The target is a protein from flowering plants (Mesangiospermae) that contains a vesicle transport v-SNARE N-terminal domain. The binding site is a mostly helical surface where nonpolar side chains lie next to charged ones.

Target sequence: MSEVFEGYERQYCELSTNLSRKCSSASLLPDGDQKKEKYSEIQSGLDDADALIRKMDLEARSLQPNVKAMLLAKLREYKSDLNKLKREFKRISSSDAHEELLESGKADPNVVHSHFCFDFA

The starting design, a 67-residue minibinder: SKIYKLPQTEEELEEFQRFLRENVPKEVRKRVYSLLASDDSDYSIKIEDGKLYVYDENGLVKTFPLN

Computed backbone of the complex, before any changes:
């Protein structure tokens, strides 16, 4: 078994668990700067999780055909999990969209448009 | 009950993944994929009586309860 793949996998699983907990915790915060900062942390973590997925994909593709196929199958499950978490995050952060409109009354449209309630890249 | 050899084509892989999703709990699927990826042995699997059996050329390697 690839130690490199397993290392990324361990990091991904820990990160994914922490992100799920942060999403639940953040949804309970009162609207304001603390909630926005927490959302920014979650978005950064989602980007890191995507990077770990890409690293696992590259490592799996360097391995023997049967090993590669099974690791990519497992990775498909991880990607599905991550996509569910992204949809949940988008849902909770969209419910706060009117708060951003009030705060961004003077703001650059790019801040609101930065693609995501919390400046997704 | 049917014995499934490891897929050799993309179409077979999709069918294999669907079979596991429909019949095997998520946490068990992760362990199954990890075992099947542990080396390049010619594994096969069977689901029977609430258990998933994994075989190699030497016989039964591992049994996963599905409940």
């Amino acid at each position: 078994m690839s130690e490199v793949f397993e290392g990324y996998e361990r990091q991904y699983c820990e990160l994914s668990t922490n992100l799920s907990r942060k999403c639940s915790s953040a949804s309970l915060l009162p609207d304001g700067d603390q909630k926005k900062e927490k959302y920014s942390e979650i978005q950064s973590g989602l980007d890191d999780a995507d990077a770990l997925i890409r690293k696992m994909d590259l490592e799996a593709r360097s391995l023997q055909p049967n090993v590669k196929a099974m690791l990519l199958a497992k990775l498909r499950e991880y990607k599905s999990d991550l996509n569910k978490l992204k949809r949940e995050f988008k849902r909770i952060s969209s419910s706060d969209a009117h708060e951003e409109l009030l705060e961004s009354g003077k703001a650059d449209p790019n801040v609101v448009h930065s693609h995501f309630c919390f400046d997704f890249a | 009950s049917k014995i499934y050899k490891l897929p050799q084509t993309e179409e077979e892989l999709e069918e294999f993944q669907r079979f596991l999703r429909e019949n095997v709990p998520k946490e068990v699927r992760k362990r199954v994929y990890s075992l099947l990826a542990s080396d390049d042995s010619d594994y096969s699997i069977k689901i029977e009586d609430g258990k998933l059996y994994v075989y190699d050329e030497n016989g039964l390697v591992k049994t996963f309860p599905l409940n």

All structures and binding effects here are inferred by computation, not observed in an experiment. Each variant is compared with the parent, the best design up to that point, and every replacement is in the binder.

What does Q17->A + F19->I + K26->E + R29->K do? In the binder's first helix, Q17 touches target A73 and hydrogen-bonds to R76, while F19 has no lasting target contact. In its second helix, K26 and R29 form salt bridges with target D81 and E77. The variant is predicted to destabilize the complex severely, and no reliable binding arrangement emerges. One possible cause is repulsion between the new glutamate and target D81.

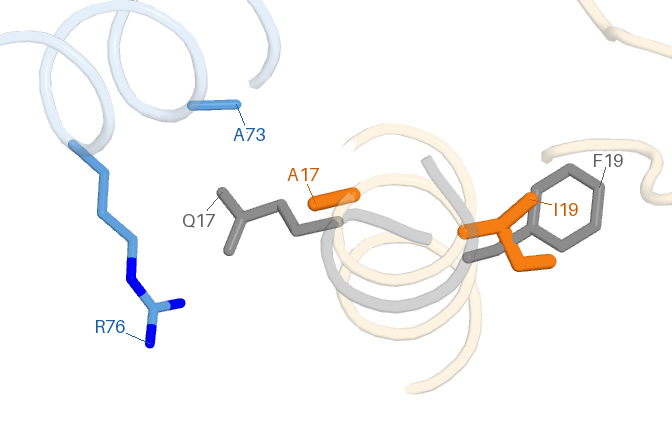
Q17->A and F19->I with target A73 and R76, showing old side chains in gray, new ones in orange and target residues in blue. These views use one predicted model apiece and draw its polar contacts as dashes; the text goes by what most predictions agree on, which may be fewer bonds.

How does R29->Y + A37->L fare? Binder R29 pairs with target E77, and A37, also in the second helix, rests against target M70 and L71. Strong destabilization is predicted, with the binder's placement uncertain. Tyrosine cannot form the salt bridge, and leucine may be too large for alanine's space.

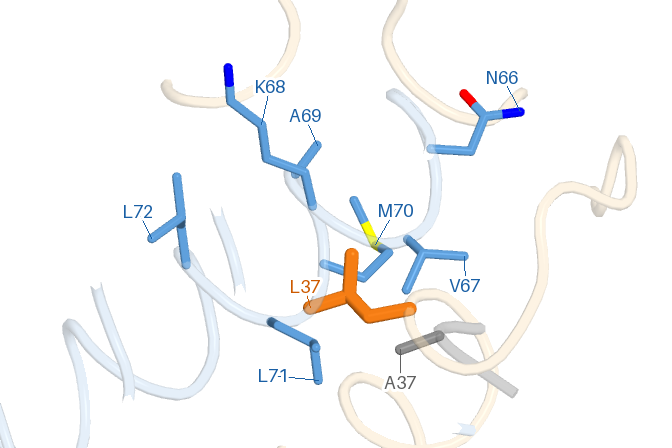
A37->L beside target M70, L71 and their neighbors.

What about Q17->S + F19->L + K30->R + S34->D? Besides Q17 and F19, this changes the second helix, where K30 touches target Y78 and pairs with D81, and S34 hydrogen-bonds to target K74. The variant is predicted to destabilize the complex. The binder docks differently, with S17 at target L58 and R61, R30 at target V4 and Y8, and D34 at target Y8 and K55. These contacts apparently do not make up for the original ones.

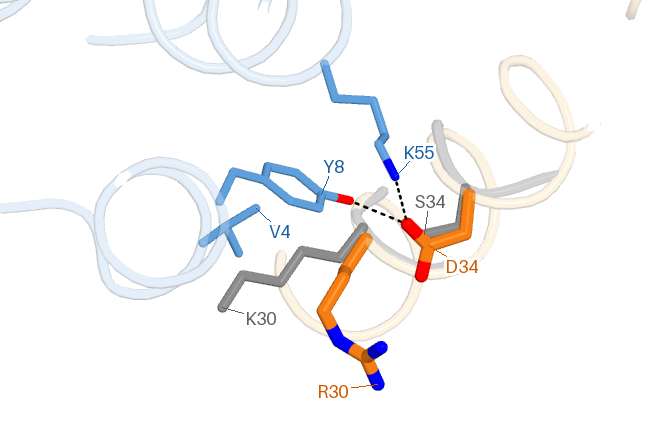
K30->R and S34->D with target V4, Y8 and K55.

What happens with Y33->W + L36->F? Both second-helix residues lie against target M70, and Y33 also meets target A73 and K74. The complex is predicted to be much less stable, with no dependable pose. The larger rings may crowd a closely fitted surface.

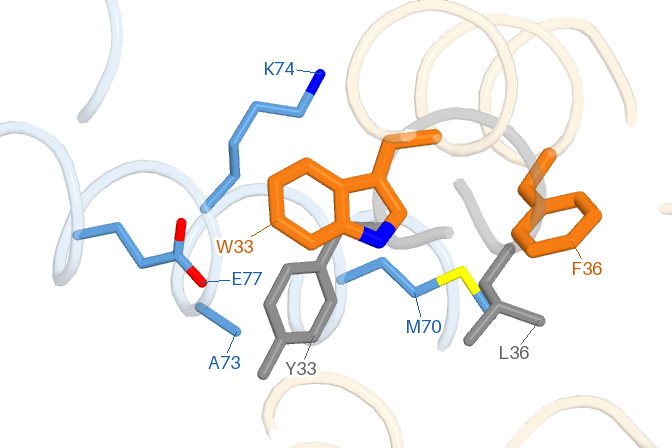
Y33->W and L36->F with target M70, A73, K74 and E77.

Where does Q17->D + A37->G lead? Binder Q17 reaches target A73 and R76, while A37 touches target M70 and L71. The pair is predicted to destabilize the complex greatly, leaving its geometry unresolved. Aspartate may be too short to stand in for glutamine, and glycine removes a packing methyl group and tends to loosen helices.

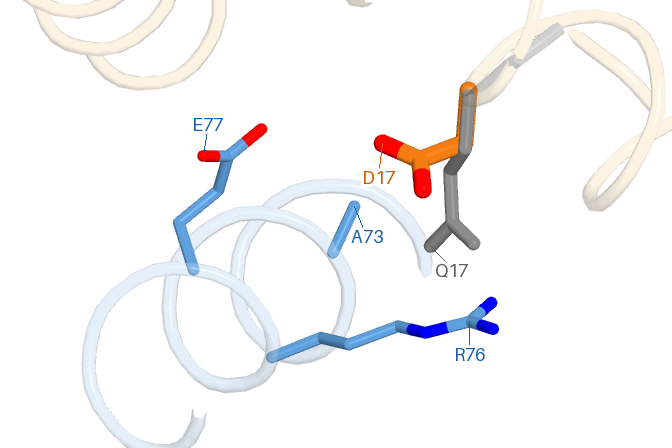
Q17->D near target A73, R76 and E77.

How about F16->W + Y33->M? These aromatic residues approach target M70 from different binder helices. A large loss of stability is predicted, and the binder finds no convincing position. Both replacements are hydrophobic, which suggests that shape matters here too.

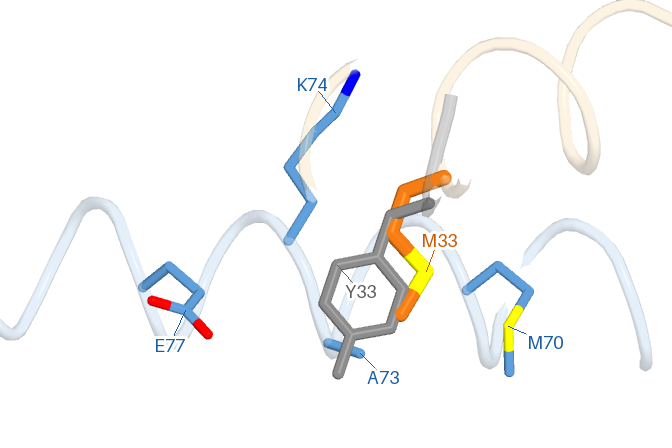
Y33->M with target M70, A73, K74 and E77.

What is the effect of P7->D + Y33->E? P7, in a binder loop, shares target M70 with Y33. This variant is predicted to destabilize the complex sharply, without a trustworthy pose. Placing acids against methionine probably strips them of water and offers little in return.

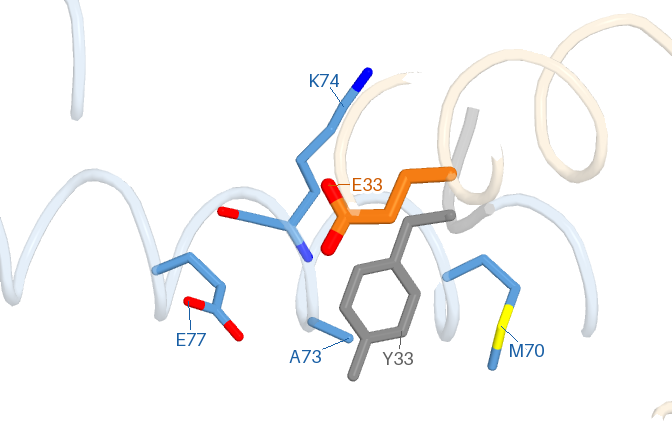
Y33->E with target M70, A73, K74 and E77.

What comes of L6->N + L13->Y + S34->D + L36->V? Loop residue L6 touches target N66, and first-helix L13 grazes target A69 and M70. S34 and L36 meet target K74 and M70, respectively. The prediction is a far less stable complex of uncertain structure. Reduced nonpolar contact may contribute, though no single replacement can be blamed.

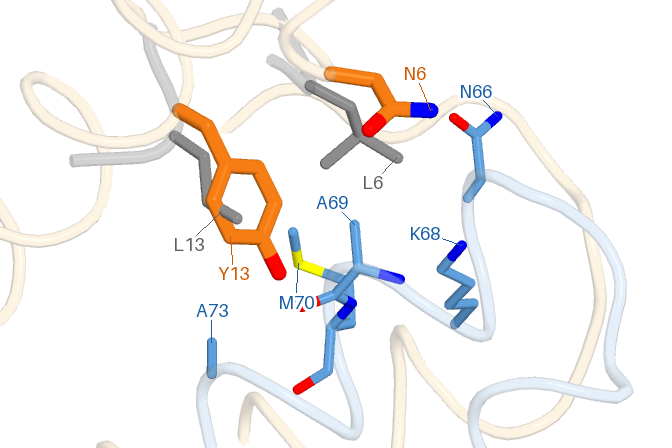
L13->Y and L6->N with target N66, A69 and M70.

How does the complex respond to L6->F + K30->F? Binder L6 sits against target N66, and K30 against target Y78 and D81. The variant is predicted to stabilize the complex and becomes the parent. F6 reaches target N66 and M70, while F30 lies among target K74, E77, Y78 and F116. Binder E27, A37 and D40 also gain contacts with target F116, M1 and N66, respectively. Broader packing plausibly outweighs the lost salt bridge, although the two rings' contributions cannot be separated.

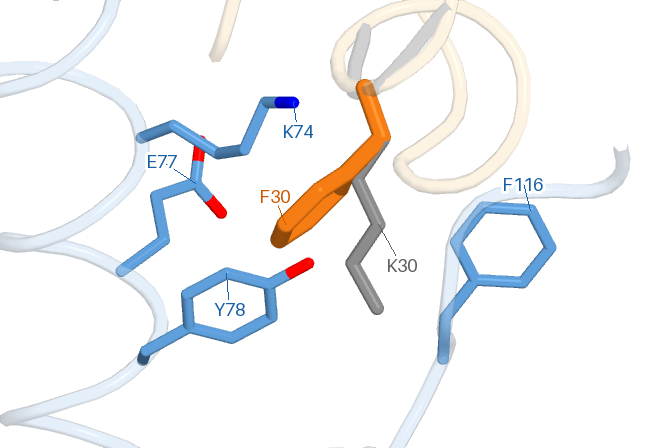
K30->F with target K74, E77, Y78 and F116.

What does E27->S + S34->E do to this parent? Second-helix E27 leans on target F116, and S34 hydrogen-bonds to target K74. Heavy destabilization is predicted, with no clear docking arrangement. Losing those contacts may be responsible, even though glutamate could in principle pair with lysine.

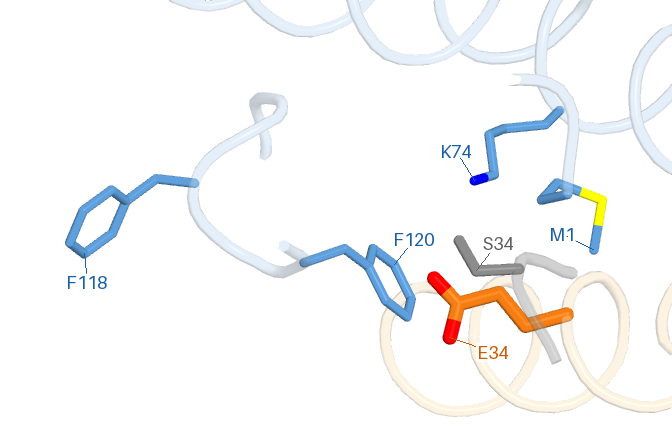
S34->E with target M1, K74, F118 and F120.

And E27->W + R29->K? The original residues contact target F116 and E77, respectively. This variant is predicted to destabilize the complex severely, and its pose is unreliable. Lysine keeps the charge but may lack arginine's reach, or tryptophan may be hard to accommodate.

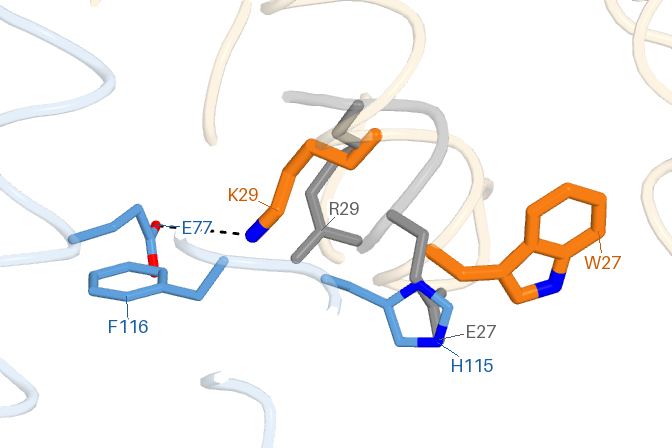
R29->K and E27->W with target E77, H115 and F116.

What follows from Q17->M + F19->L? Binder Q17 touches target A73 and hydrogen-bonds to R76, whereas F19 has no regular target partner. The pair is predicted to stabilize the complex, and both replacements join the parent. M17 lies against target A73 and R76, and binder E14 gains a salt bridge to that arginine. Flexible methionine probably suits alanine and arginine's nonpolar stem, though L19 could help indirectly.

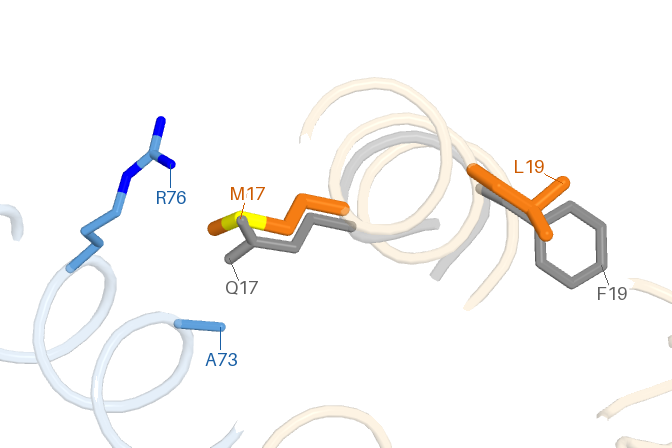
Q17->M and F19->L with target A73 and R76.

How does E27->S + S34->E behave in this background? E27 now only brushes target F116, while S34 bonds to target K74 and touches F118. Again, the complex is predicted to be far less stable. Neither new residue keeps a steady contact, and the binder shifts, losing the links from E14, A37 and D40 to target R76, L71 and Q64. Serine at position 34 may help hold this particular parent in place.

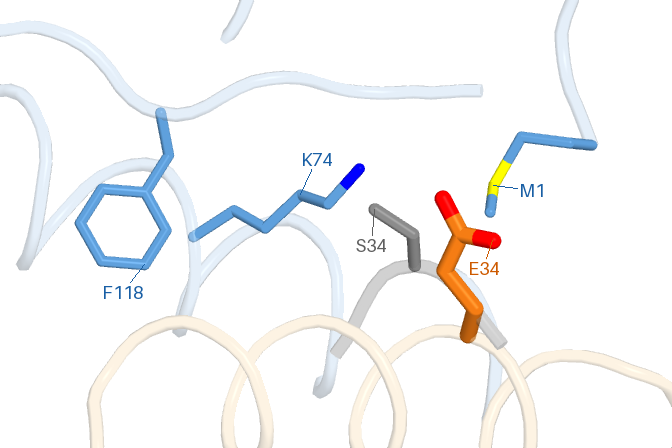
S34->E with target M1, K74 and F118.

What about F6->L + F30->R + S34->E + A37->G? F6 covers target N66 and M70, F30 the patch around target Y78, S34 target K74 and F118, and A37 target L71. Major destabilization is predicted, and no pose is well supported. Giving up so much nonpolar packing at once is a likely cause.

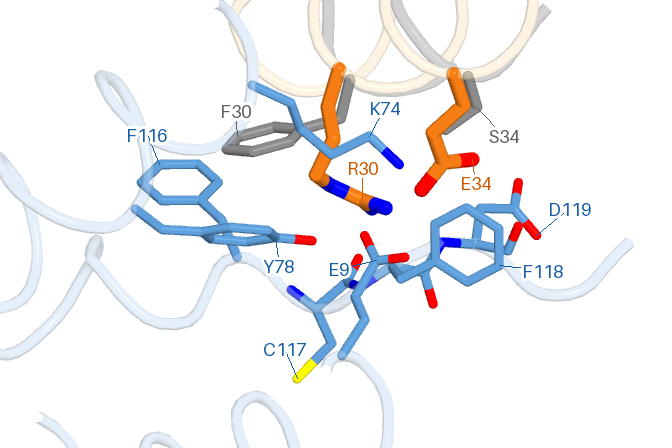
F30->R and S34->E with target K74, Y78, F116 and F118.

What results from Y33->D + S38->R? Y33 spans target M70, A73 and K74, while S38, late in the second helix, skims target M1. The variant is predicted to destabilize the complex strongly, leaving the docking in doubt. As in the other variants at position 33, losing tyrosine's fit may be costly.

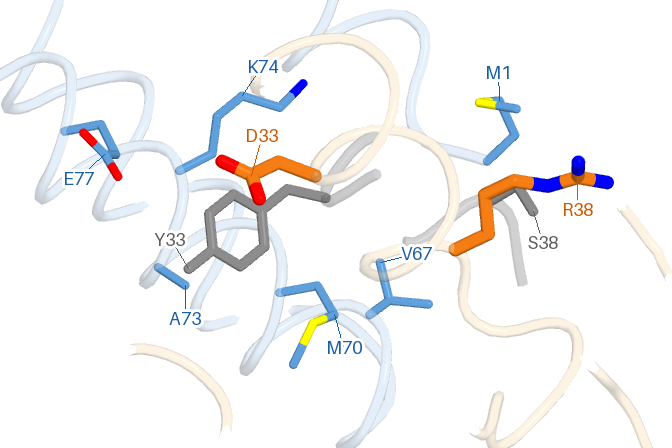
Y33->D and S38->R with target M1, M70, A73 and K74.

How does M17->F + E27->D turn out? M17 rests on target A73 and R76, and E27 lightly touches target F116. Predicted stability falls steeply, with no settled arrangement. A rigid ring may fit poorly where methionine can bend, though the aspartate could also contribute.

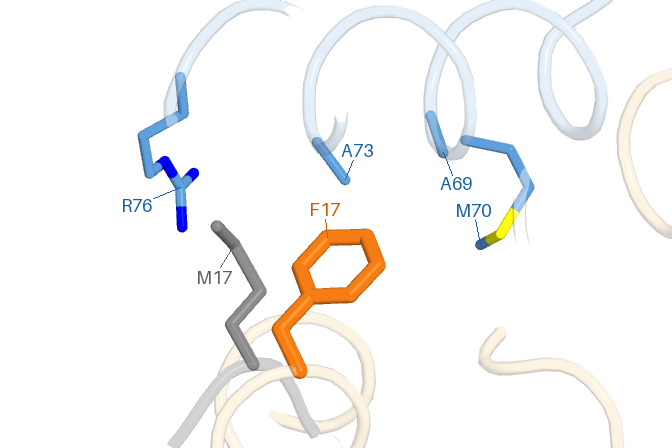
M17->F with target A69, M70, A73 and R76.

What does F6->L + E27->S + S34->E + L35->F do? F6 touches target N66 and M70, E27 grazes target F116, and S34 meets target K74 and F118. Second-helix L35 has no consistent target contact. The variant is predicted to stabilize the complex and becomes the parent.

L6 keeps the contacts F6 had, E34 just brushes target F120 and A121, and neither S27 nor F35 engages the target steadily. Elsewhere, binder E10 gains a salt bridge to target R61 and L13 settles against target L72 and A73, while Y33 loses target M70. Closer engagement of the first helix may help, but the contacts do not explain why E27->S + S34->E is tolerated in this company after failing twice alone.

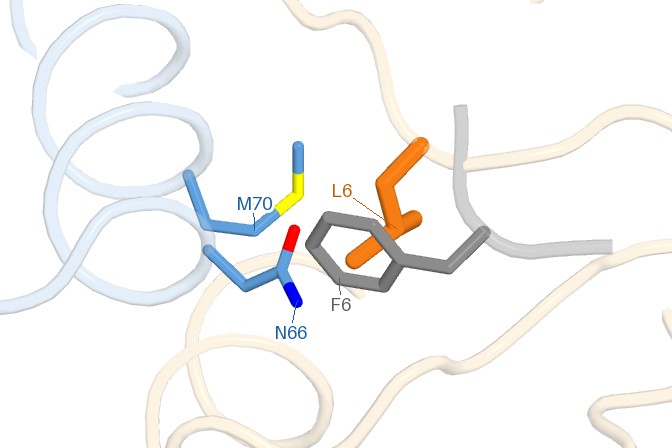
F6->L with target N66 and M70.

This last variant is the best overall, and is predicted to form a far more stable complex than the starting design. With position 6 back to leucine, it carries Q17->M + F19->L + E27->S + K30->F + S34->E + L35->F.

Final sequence: SKIYKLPQTEEELEEFMRLLRENVPKSVRFRVYEFLASDDSDYSIKIEDGKLYVYDENGLVKTFPLN

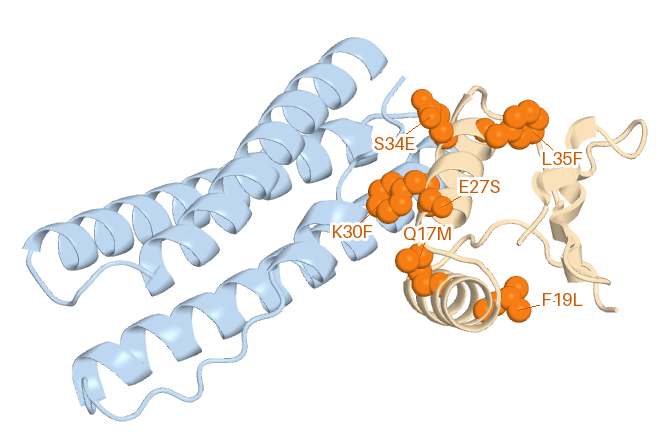
The whole final complex, with the target in pale blue, the binder in pale orange and side chains that differ from the start as orange spheres.

For this target, the predictions favor a closely fitted nonpolar center. Binder L6, P7, F16 and L36 surround target M70, while L13 and a flexible methionine at position 17 cover target A73 and R76. Aromatic F30 and Y33 lie along target K74 and E77, with F30 also reaching target Y78. Complementary charges border this center: binder E10 and E14 face target R76, with E10 also meeting target R61, binder R21 and R29 face target E77, and binder K26 faces target D81. The binder's polar loop, D40 to D42, hydrogen-bonds around target N66.

The predictions disfavor variants that replace Y33 or R29, change the size of A37, enlarge the side chains at 16 or 36, or put acids against target M70 or D81. Because the replacements came in groups, these are cautions about combinations. Positions 27 and 34 show why that matters: the same replacements can be predicted to destabilize one complex and still belong to the most favored design.